# Substitutions in a minibinder against very short patch repair endonuclease

The target was bacterial very short patch repair endonuclease, with the sequence: MAAKPKRPNPAKAVSGDAPVSPERSAQMALVKAKDTKPEIRVRKAAHAMGLRYRLNVRKLPGSPDLVFPGRKVVLFVHGCFWHRHKRCKATRTPKSRIEFWEQKFAENMARDQRAYKALRKAGWKIFIVWECETSQINKVTAILQQILSEGMKPANPK

The starting minibinder had the sequence: SEAEFVNSEEGLQMLEEMEAMMDQAMKDPESVGMSTREVLDMGRDMGMMFLDNYGSLSPRMKKAFARFIKVFKKLLEEEEAEEAAQ

The two are predicted to dock like this:
Amino acid sequence: MAAKPKRPNPAKAVSGDAPVSPERSAQMALVKAKDTKPEIRVRKAAHAMGLRYRLNVRKLPGSPDLVFPGRKVVLFVHGCFWHRHKRCKATRTPKSRIEFWEQKFAENMARDQRAYKALRKAGWKIFIVWECETSQINKVTAILQQILSEGMKPANPK
Amino acid sequence: SEAEFVNSEEGLQMLEEMEAMMDQAMKDPESVGMSTREVLDMGRDMGMMFLDNYGSLSPRMKKAFARFIKVFKKLLEEEEAEEAAQ
Repeated sequence: MAAKPKRPNPAKAVSGDAPVSPERSAQMALVKAKDTKPEIRVRKAAHAMGLRYRLNVRKLPGSPDLVFPGRKVVLFVHGCFWHRHKRCKATRTPKSRIEFWEQKFAENMARDQRAYKALRKAGWKIFIVWECETSQINKVTAILQQILSEGMKPANPK
Repeated sequence: SEAEFVNSEEGLQMLEEMEAMMDQAMKDPESVGMSTREVLDMGRDMGMMFLDNYGSLSPRMKKAFARFIKVFKKLLEEEEAEEAAQ
């Protein structure tokens, strides 16, 4: 009499703690730079103030971080180093390769200006919050209050 | 292009200068002239440029980027530890 063969047993679930690839390790470090996502701080403040906003509005020039359609406003949350926040410690120019860095910054600033022009042509008002300002709730709130005061077109004041 | 830059000698120098700035921030934060959070923000912005082009990085640049990330992670951990202690 032949016995039935046994099905293979499921392997013990020793899940590997395989080393994280260098690329994945970099992703985890740079994205997990702890609640340093300045746009999240701005979104939370806007929500707390009752401002309605949209993210990822299709095809707006420059891809604004927050869009307030009812007020026709866009808000950019700009990195100080890359977008060259004036009078900011974070916008120091690296001391080597100055001409290279200045050209790279100038190209990025020109791209910003083209986006701003296109947005203004389409009737949008533009506000900027710098990343260094997002850690200071009073500065974030002040800009958001300016957006709130831009409300829907007011009745004709005298 | 950005892909050409991240593989250039200029890209390597930029990465090394940012790494050195992060190292200095760990040793003597006051000598850097900016807050550790600001240094981390700069390091993140630079790191994202190389990460966005990771597949095209030469083996030499992948090595340099890995060293940069190791220093970035250490500085981030130190800053997080200081913030948690407050």

All structures and outcomes below were computed, and no statement about binding has been checked by experiment.

Mutant 1. E80W replaced a glutamate in helix 4 of the binder with a large aromatic residue. The starting design had no reliable placement on the target, so E80 had no known partner. The substitution was predicted to be neutral, and the starting design remained the current lead. The mutant could not be placed reliably either.

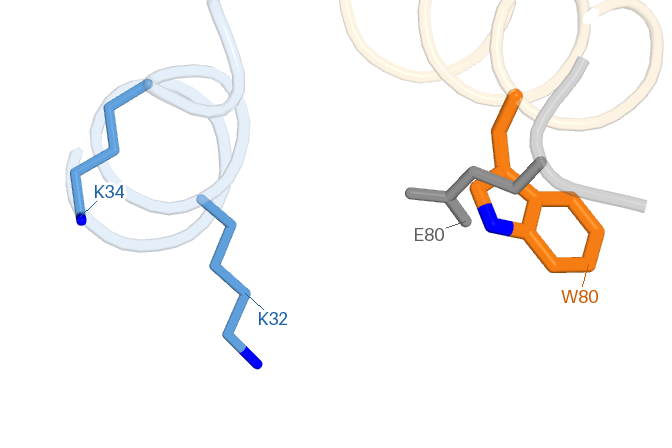
E80W near target K32 and K34, with the old side chain in gray, the new one in orange and target residues in blue. Throughout, dashed lines are the polar contacts of just the one model drawn; some don't hold up in repeat predictions, and the text doesn't count them.

Mutant 2. R44F exchanged an arginine in binder helix 3, also without assignable contacts, for phenylalanine. This mutant came out behind in the prediction. Its position on the target stayed uncertain, leaving no contacts to explain the loss.

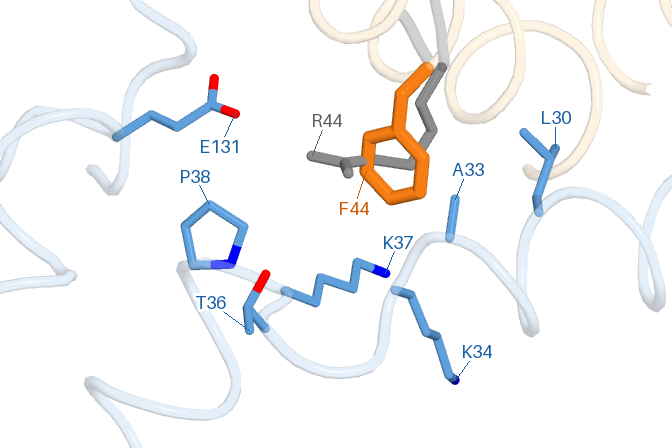
R44F among target residues including A33, K34, T36 and E131.

Mutant 3. R37H and G47F were made together in helix 3, where neither original residue had a defined partner. The pair was predicted to be deleterious. No dependable complex emerged, and the effects of losing a charge and adding a bulky ring could not be separated.

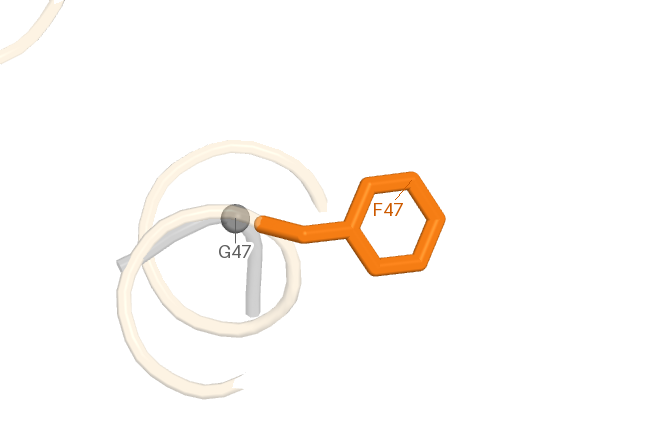
G47F, with no target residue close enough to be drawn.

Mutant 4. E17D shortened an acidic side chain in helix 2, and F72N replaced an aromatic one in helix 4. The contacts of both were unknown. The mutant scored below the current lead and again lacked a settled placement. Aspartate and asparagine are both relatively poor helix formers, which may have contributed.

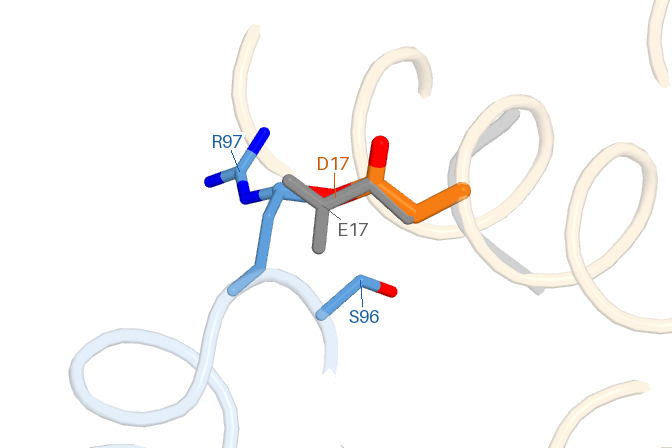
E17D near target S96 and R97.

Mutant 5. M48F in helix 3 was combined with E79Y in helix 4, putting aromatic rings at positions with no established contacts. The result was a predicted gain, and the double mutant became the current lead. The binder now had a defined position, with F48 resting on target L30 and V31, while Y79 made no consistent contact. A rigid ring plausibly suited that aliphatic patch, although this mutant alone could not divide the credit.

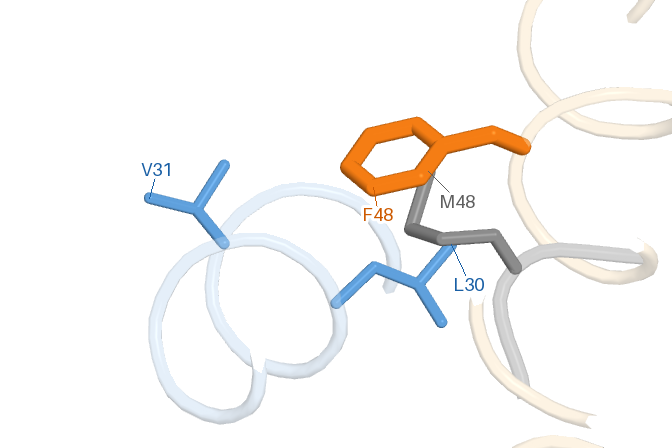
M48F beside target L30 and V31.

Mutant 6. M26L altered a helix 2 residue that had no persistent contact with the target. The prediction was essentially unchanged, and the substitution was not kept. L26 likewise found no partner. The binder shifted, its R37 losing a hydrogen bond to the backbone of target A33 and its L51 leaving target E23, apparently at little net cost.

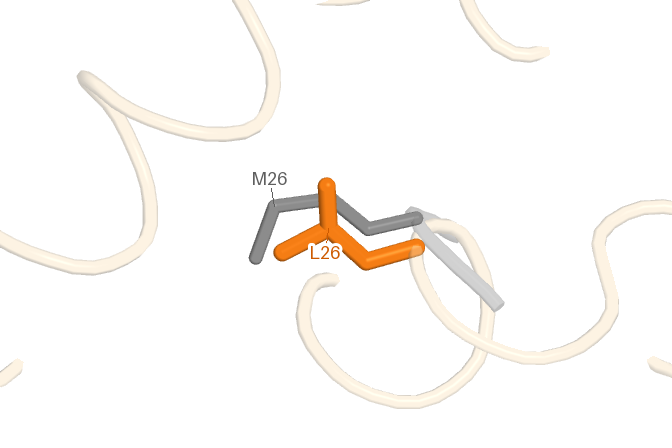
M26L, with no target residue within drawing range.

Mutant 7. L76V shortened a helix 4 side chain that lay against target K32 and A33. The mutant was predicted to bind much more tightly and became the current lead. V76 touched only K32, and the binder resettled. The backbone of its G33 formed a hydrogen bond with target R92, its M34 met target W101 as its M46 left that residue, and its R37 hydrogen-bonded to target T36 instead of the A33 backbone. The smaller side chain probably allowed a better overall seating.

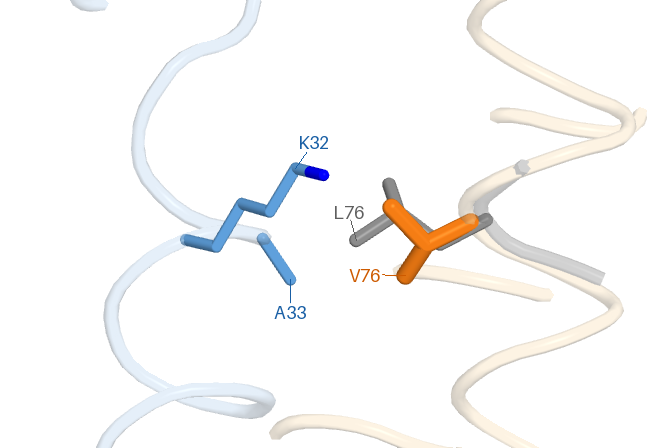
L76V beside target K32 and A33.

Mutant 8. E38Q removed the charge from a helix 3 glutamate that lay on target F81 and formed a salt bridge with target R92. A large predicted loss followed. Q38 only grazed target A90. Binder R37 lost its salt bridge to target E39 and binder M34 moved from target W101 to P94, changes that new contacts elsewhere did not offset. Because glutamine is close to glutamate in size, the negative charge was probably what mattered.

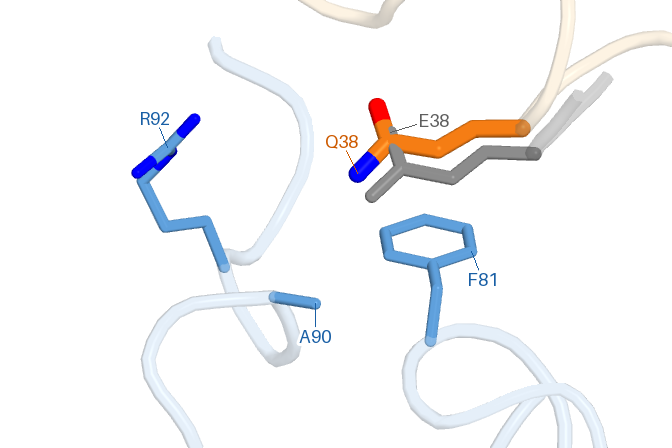
E38Q with target F81, A90 and R92.

Mutant 9. I69Y introduced tyrosine in helix 4, where isoleucine had been seated on target A26 and L30. It scored far below the current lead, and the complex could no longer be modelled with confidence. The long, hydroxyl-bearing ring was probably too large for this close nonpolar contact between helices.

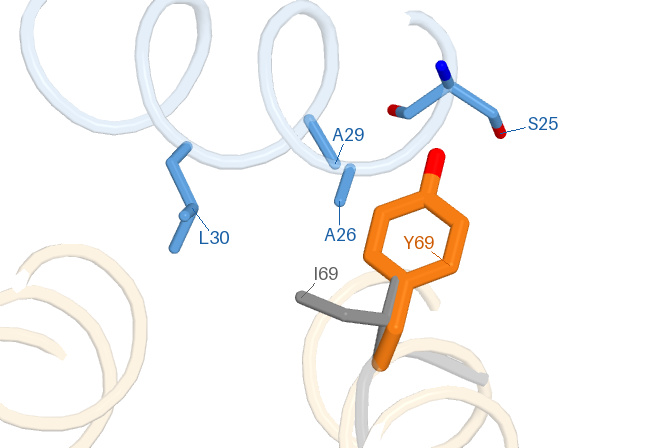
I69Y against target S25, A26, A29 and L30.

Mutant 10. F48M restored the original methionine in place of the phenylalanine, which by now covered target L30, V31 and K34. The reversion was predicted to be strongly deleterious. M48 still reached L30 and V31 but not K34, and the binder moved, pulling its M34 off target F81 and W101. This isolated the value of F48 in the current lead and suggested that a broad, rigid ring anchored helix 3 better than a flexible hydrophobic chain.

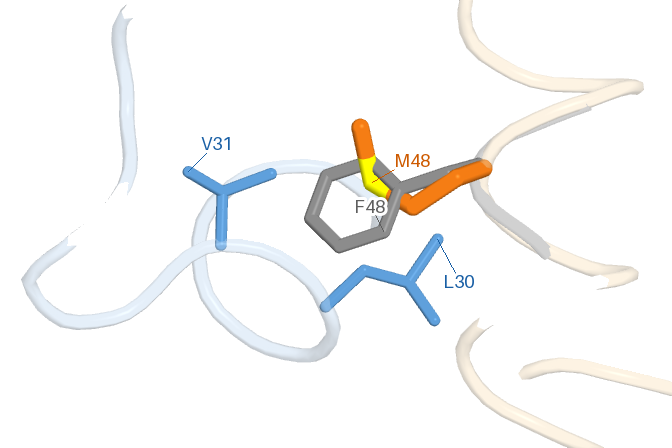
F48M beside target L30 and V31.

Mutant 11. E38R reversed the charge of the residue contacting target F81 and R92, while F48E replaced the ring on target L30, V31 and K34 with an acid. The mutant came out far behind in the prediction and had no trustworthy placement. Either substitution might have sufficed, since one would set arginine against arginine and the other would press a charge onto nonpolar side chains.

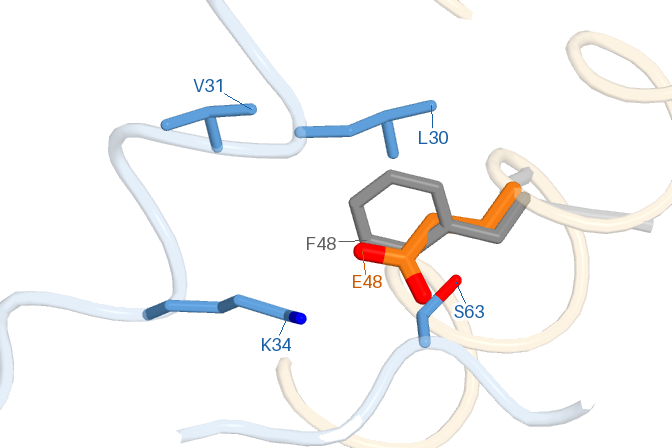
F48E with target L30, V31, K34 and S63.

Mutant 12. E83K reversed a charge near the end of helix 4, where the glutamate lay against target K37. Binding was predicted to be much weaker. K83 held no lasting contact, and in the shifted complex binder M34 and R37 lost target W101 and T36, respectively. Repulsion between the lysines was a plausible cause, even though E83 had not formed a salt bridge.

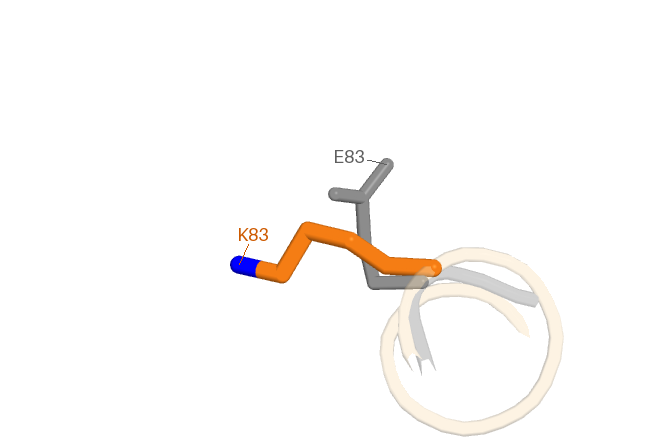
E83K, with no target residue near enough to be shown.

Mutant 13. R37K and L51G were both in helix 3. The arginine had hydrogen-bonded to target T36, touched P38 and paired with E39, while the leucine had rested on target Q27 and L30. Together they produced a large predicted loss, with no reliable complex. Lysine keeps the charge but offers less varied hydrogen bonding, and glycine removes a side chain and tends to destabilize helices. Their shares of the loss were unresolved.

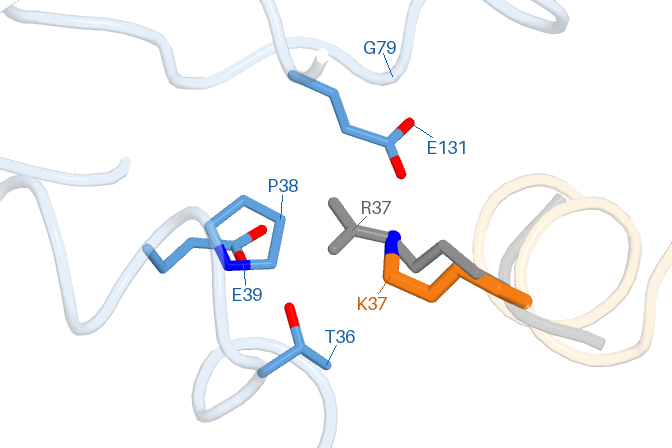
R37K among target residues including T36, P38, E39 and E131.

Mutant 14. F48G removed the side chain that spanned target L30, V31 and K34. This mutant fell far behind the current lead in the prediction, and its placement became uncertain. As with methionine, giving up the ring probably cost helix 3 its anchor, and here no side chain remained to cover the patch.

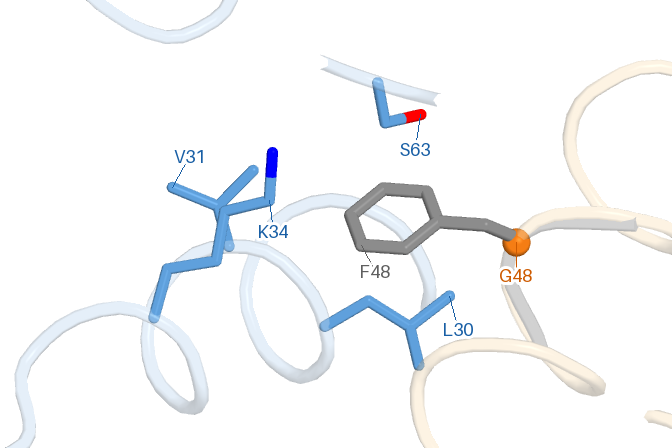
F48G with target L30, V31, K34 and S63.

Mutant 15. L40F enlarged a helix 3 residue that touched target A33. The substitution was predicted to be strongly deleterious. F40 still touched A33, but the binder was displaced. Its Q13, M14 and E17 gained contacts with target W82 or F100, while its M34 left target W101 and its R37 left target T36 and P38. The extra bulk probably prevented the earlier seating.

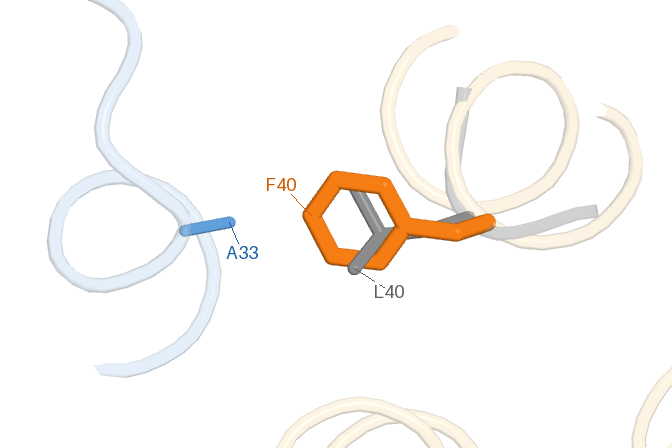
L40F beside target A33.

Mutant 16. E80M replaced the helix 4 glutamate that now formed a salt bridge with target K32. The mutant came out far ahead in the prediction and became the current lead. M80 lay against K32, and salt bridges appeared elsewhere, joining binder E2, R37 and R44 to target R111, E131 and E39, respectively. Methionine may have suited the aliphatic stem of the lysine better than glutamate suited its exposed charge. The neutral E80W was not directly comparable, having been made in a binder without a defined placement.

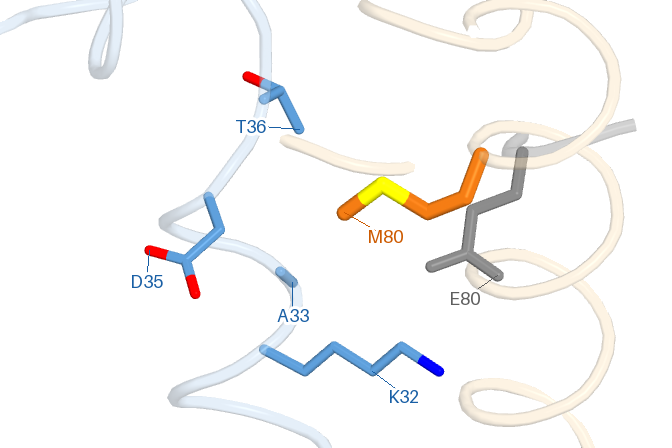
E80M with target K32, A33, D35 and T36.

Mutant 17. R37T and R44V shortened two helix 3 arginines. R37 had hydrogen-bonded to target T36 and paired with E39 and E131. R44 had lain on target A33, hydrogen-bonded to its backbone and also paired with E39. The mutant was predicted to bind far more weakly. T37 had no stable partner, V44 touched target K34, and the binder shifted. Short, uncharged side chains presumably could not engage the acidic patch, though neither substitution was tested alone.

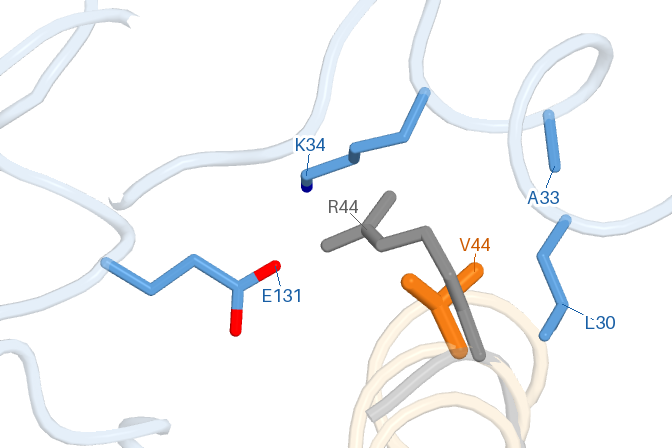
R44V with target L30, A33, K34 and E131.

Mutant 18. Y79D replaced the helix 4 tyrosine, which had come to rest on target T36. It scored far below the current lead. D79 made no steady contact, and the repositioned binder lost the contacts of its E2, M34 and R37 with target R111, W101 and T36, respectively. Aspartate was probably too short and polar to stand in for the ring.

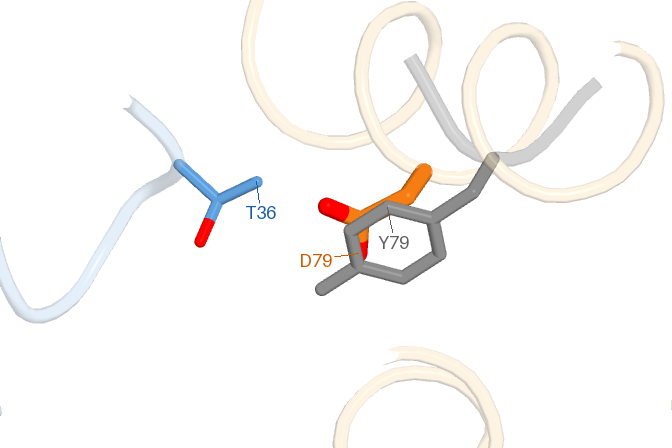
Y79D beside target T36.

The best design was mutant 16, which carried M48F, L76V, E79Y and E80M. It had a confidently modelled interface and was predicted to bind far more tightly than the starting design.

Its sequence was: SEAEFVNSEEGLQMLEEMEAMMDQAMKDPESVGMSTREVLDMGRDMGFMFLDNYGSLSPRMKKAFARFIKVFKKLVEEYMAEEAAQ

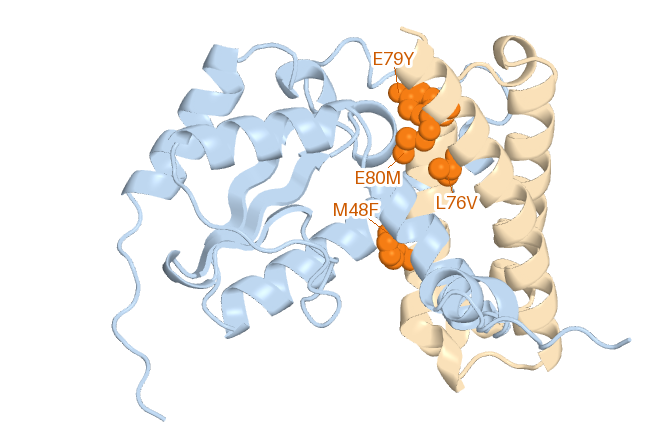
The final complex, with the target in pale blue, the binder in pale orange and side chains that differ from the start as orange spheres.

Overall, the predictions favored closely fitted nonpolar contacts along the target helix running from A26 to K34. On the binder, this meant an aromatic ring at position 48 over target L30 and V31, compact aliphatic residues at 40, 69 and 76, and methionine at 80 against target K32, with tyrosine at 79 on target T36. Binder L51 and F72 also lined this helix but were changed only in double mutants. Binder M34, M42 and M46 covered the target's aromatic patch of F81, W82 and W101. They were never substituted, but the contact between M34 and W101 disappeared in many of the weaker predictions.

Around these patches, the predictions favored matched charges: glutamate at binder position 38 for target R92, glutamate rather than lysine at 83 beside target K37, and, on the evidence of double mutants and modelled contacts, arginines at 37 and 44 for the acidic patch of target E39 and E131. They disfavored added bulk at 40 or 69, loss of the ring at 48 or 79, and removal or reversal of those charges.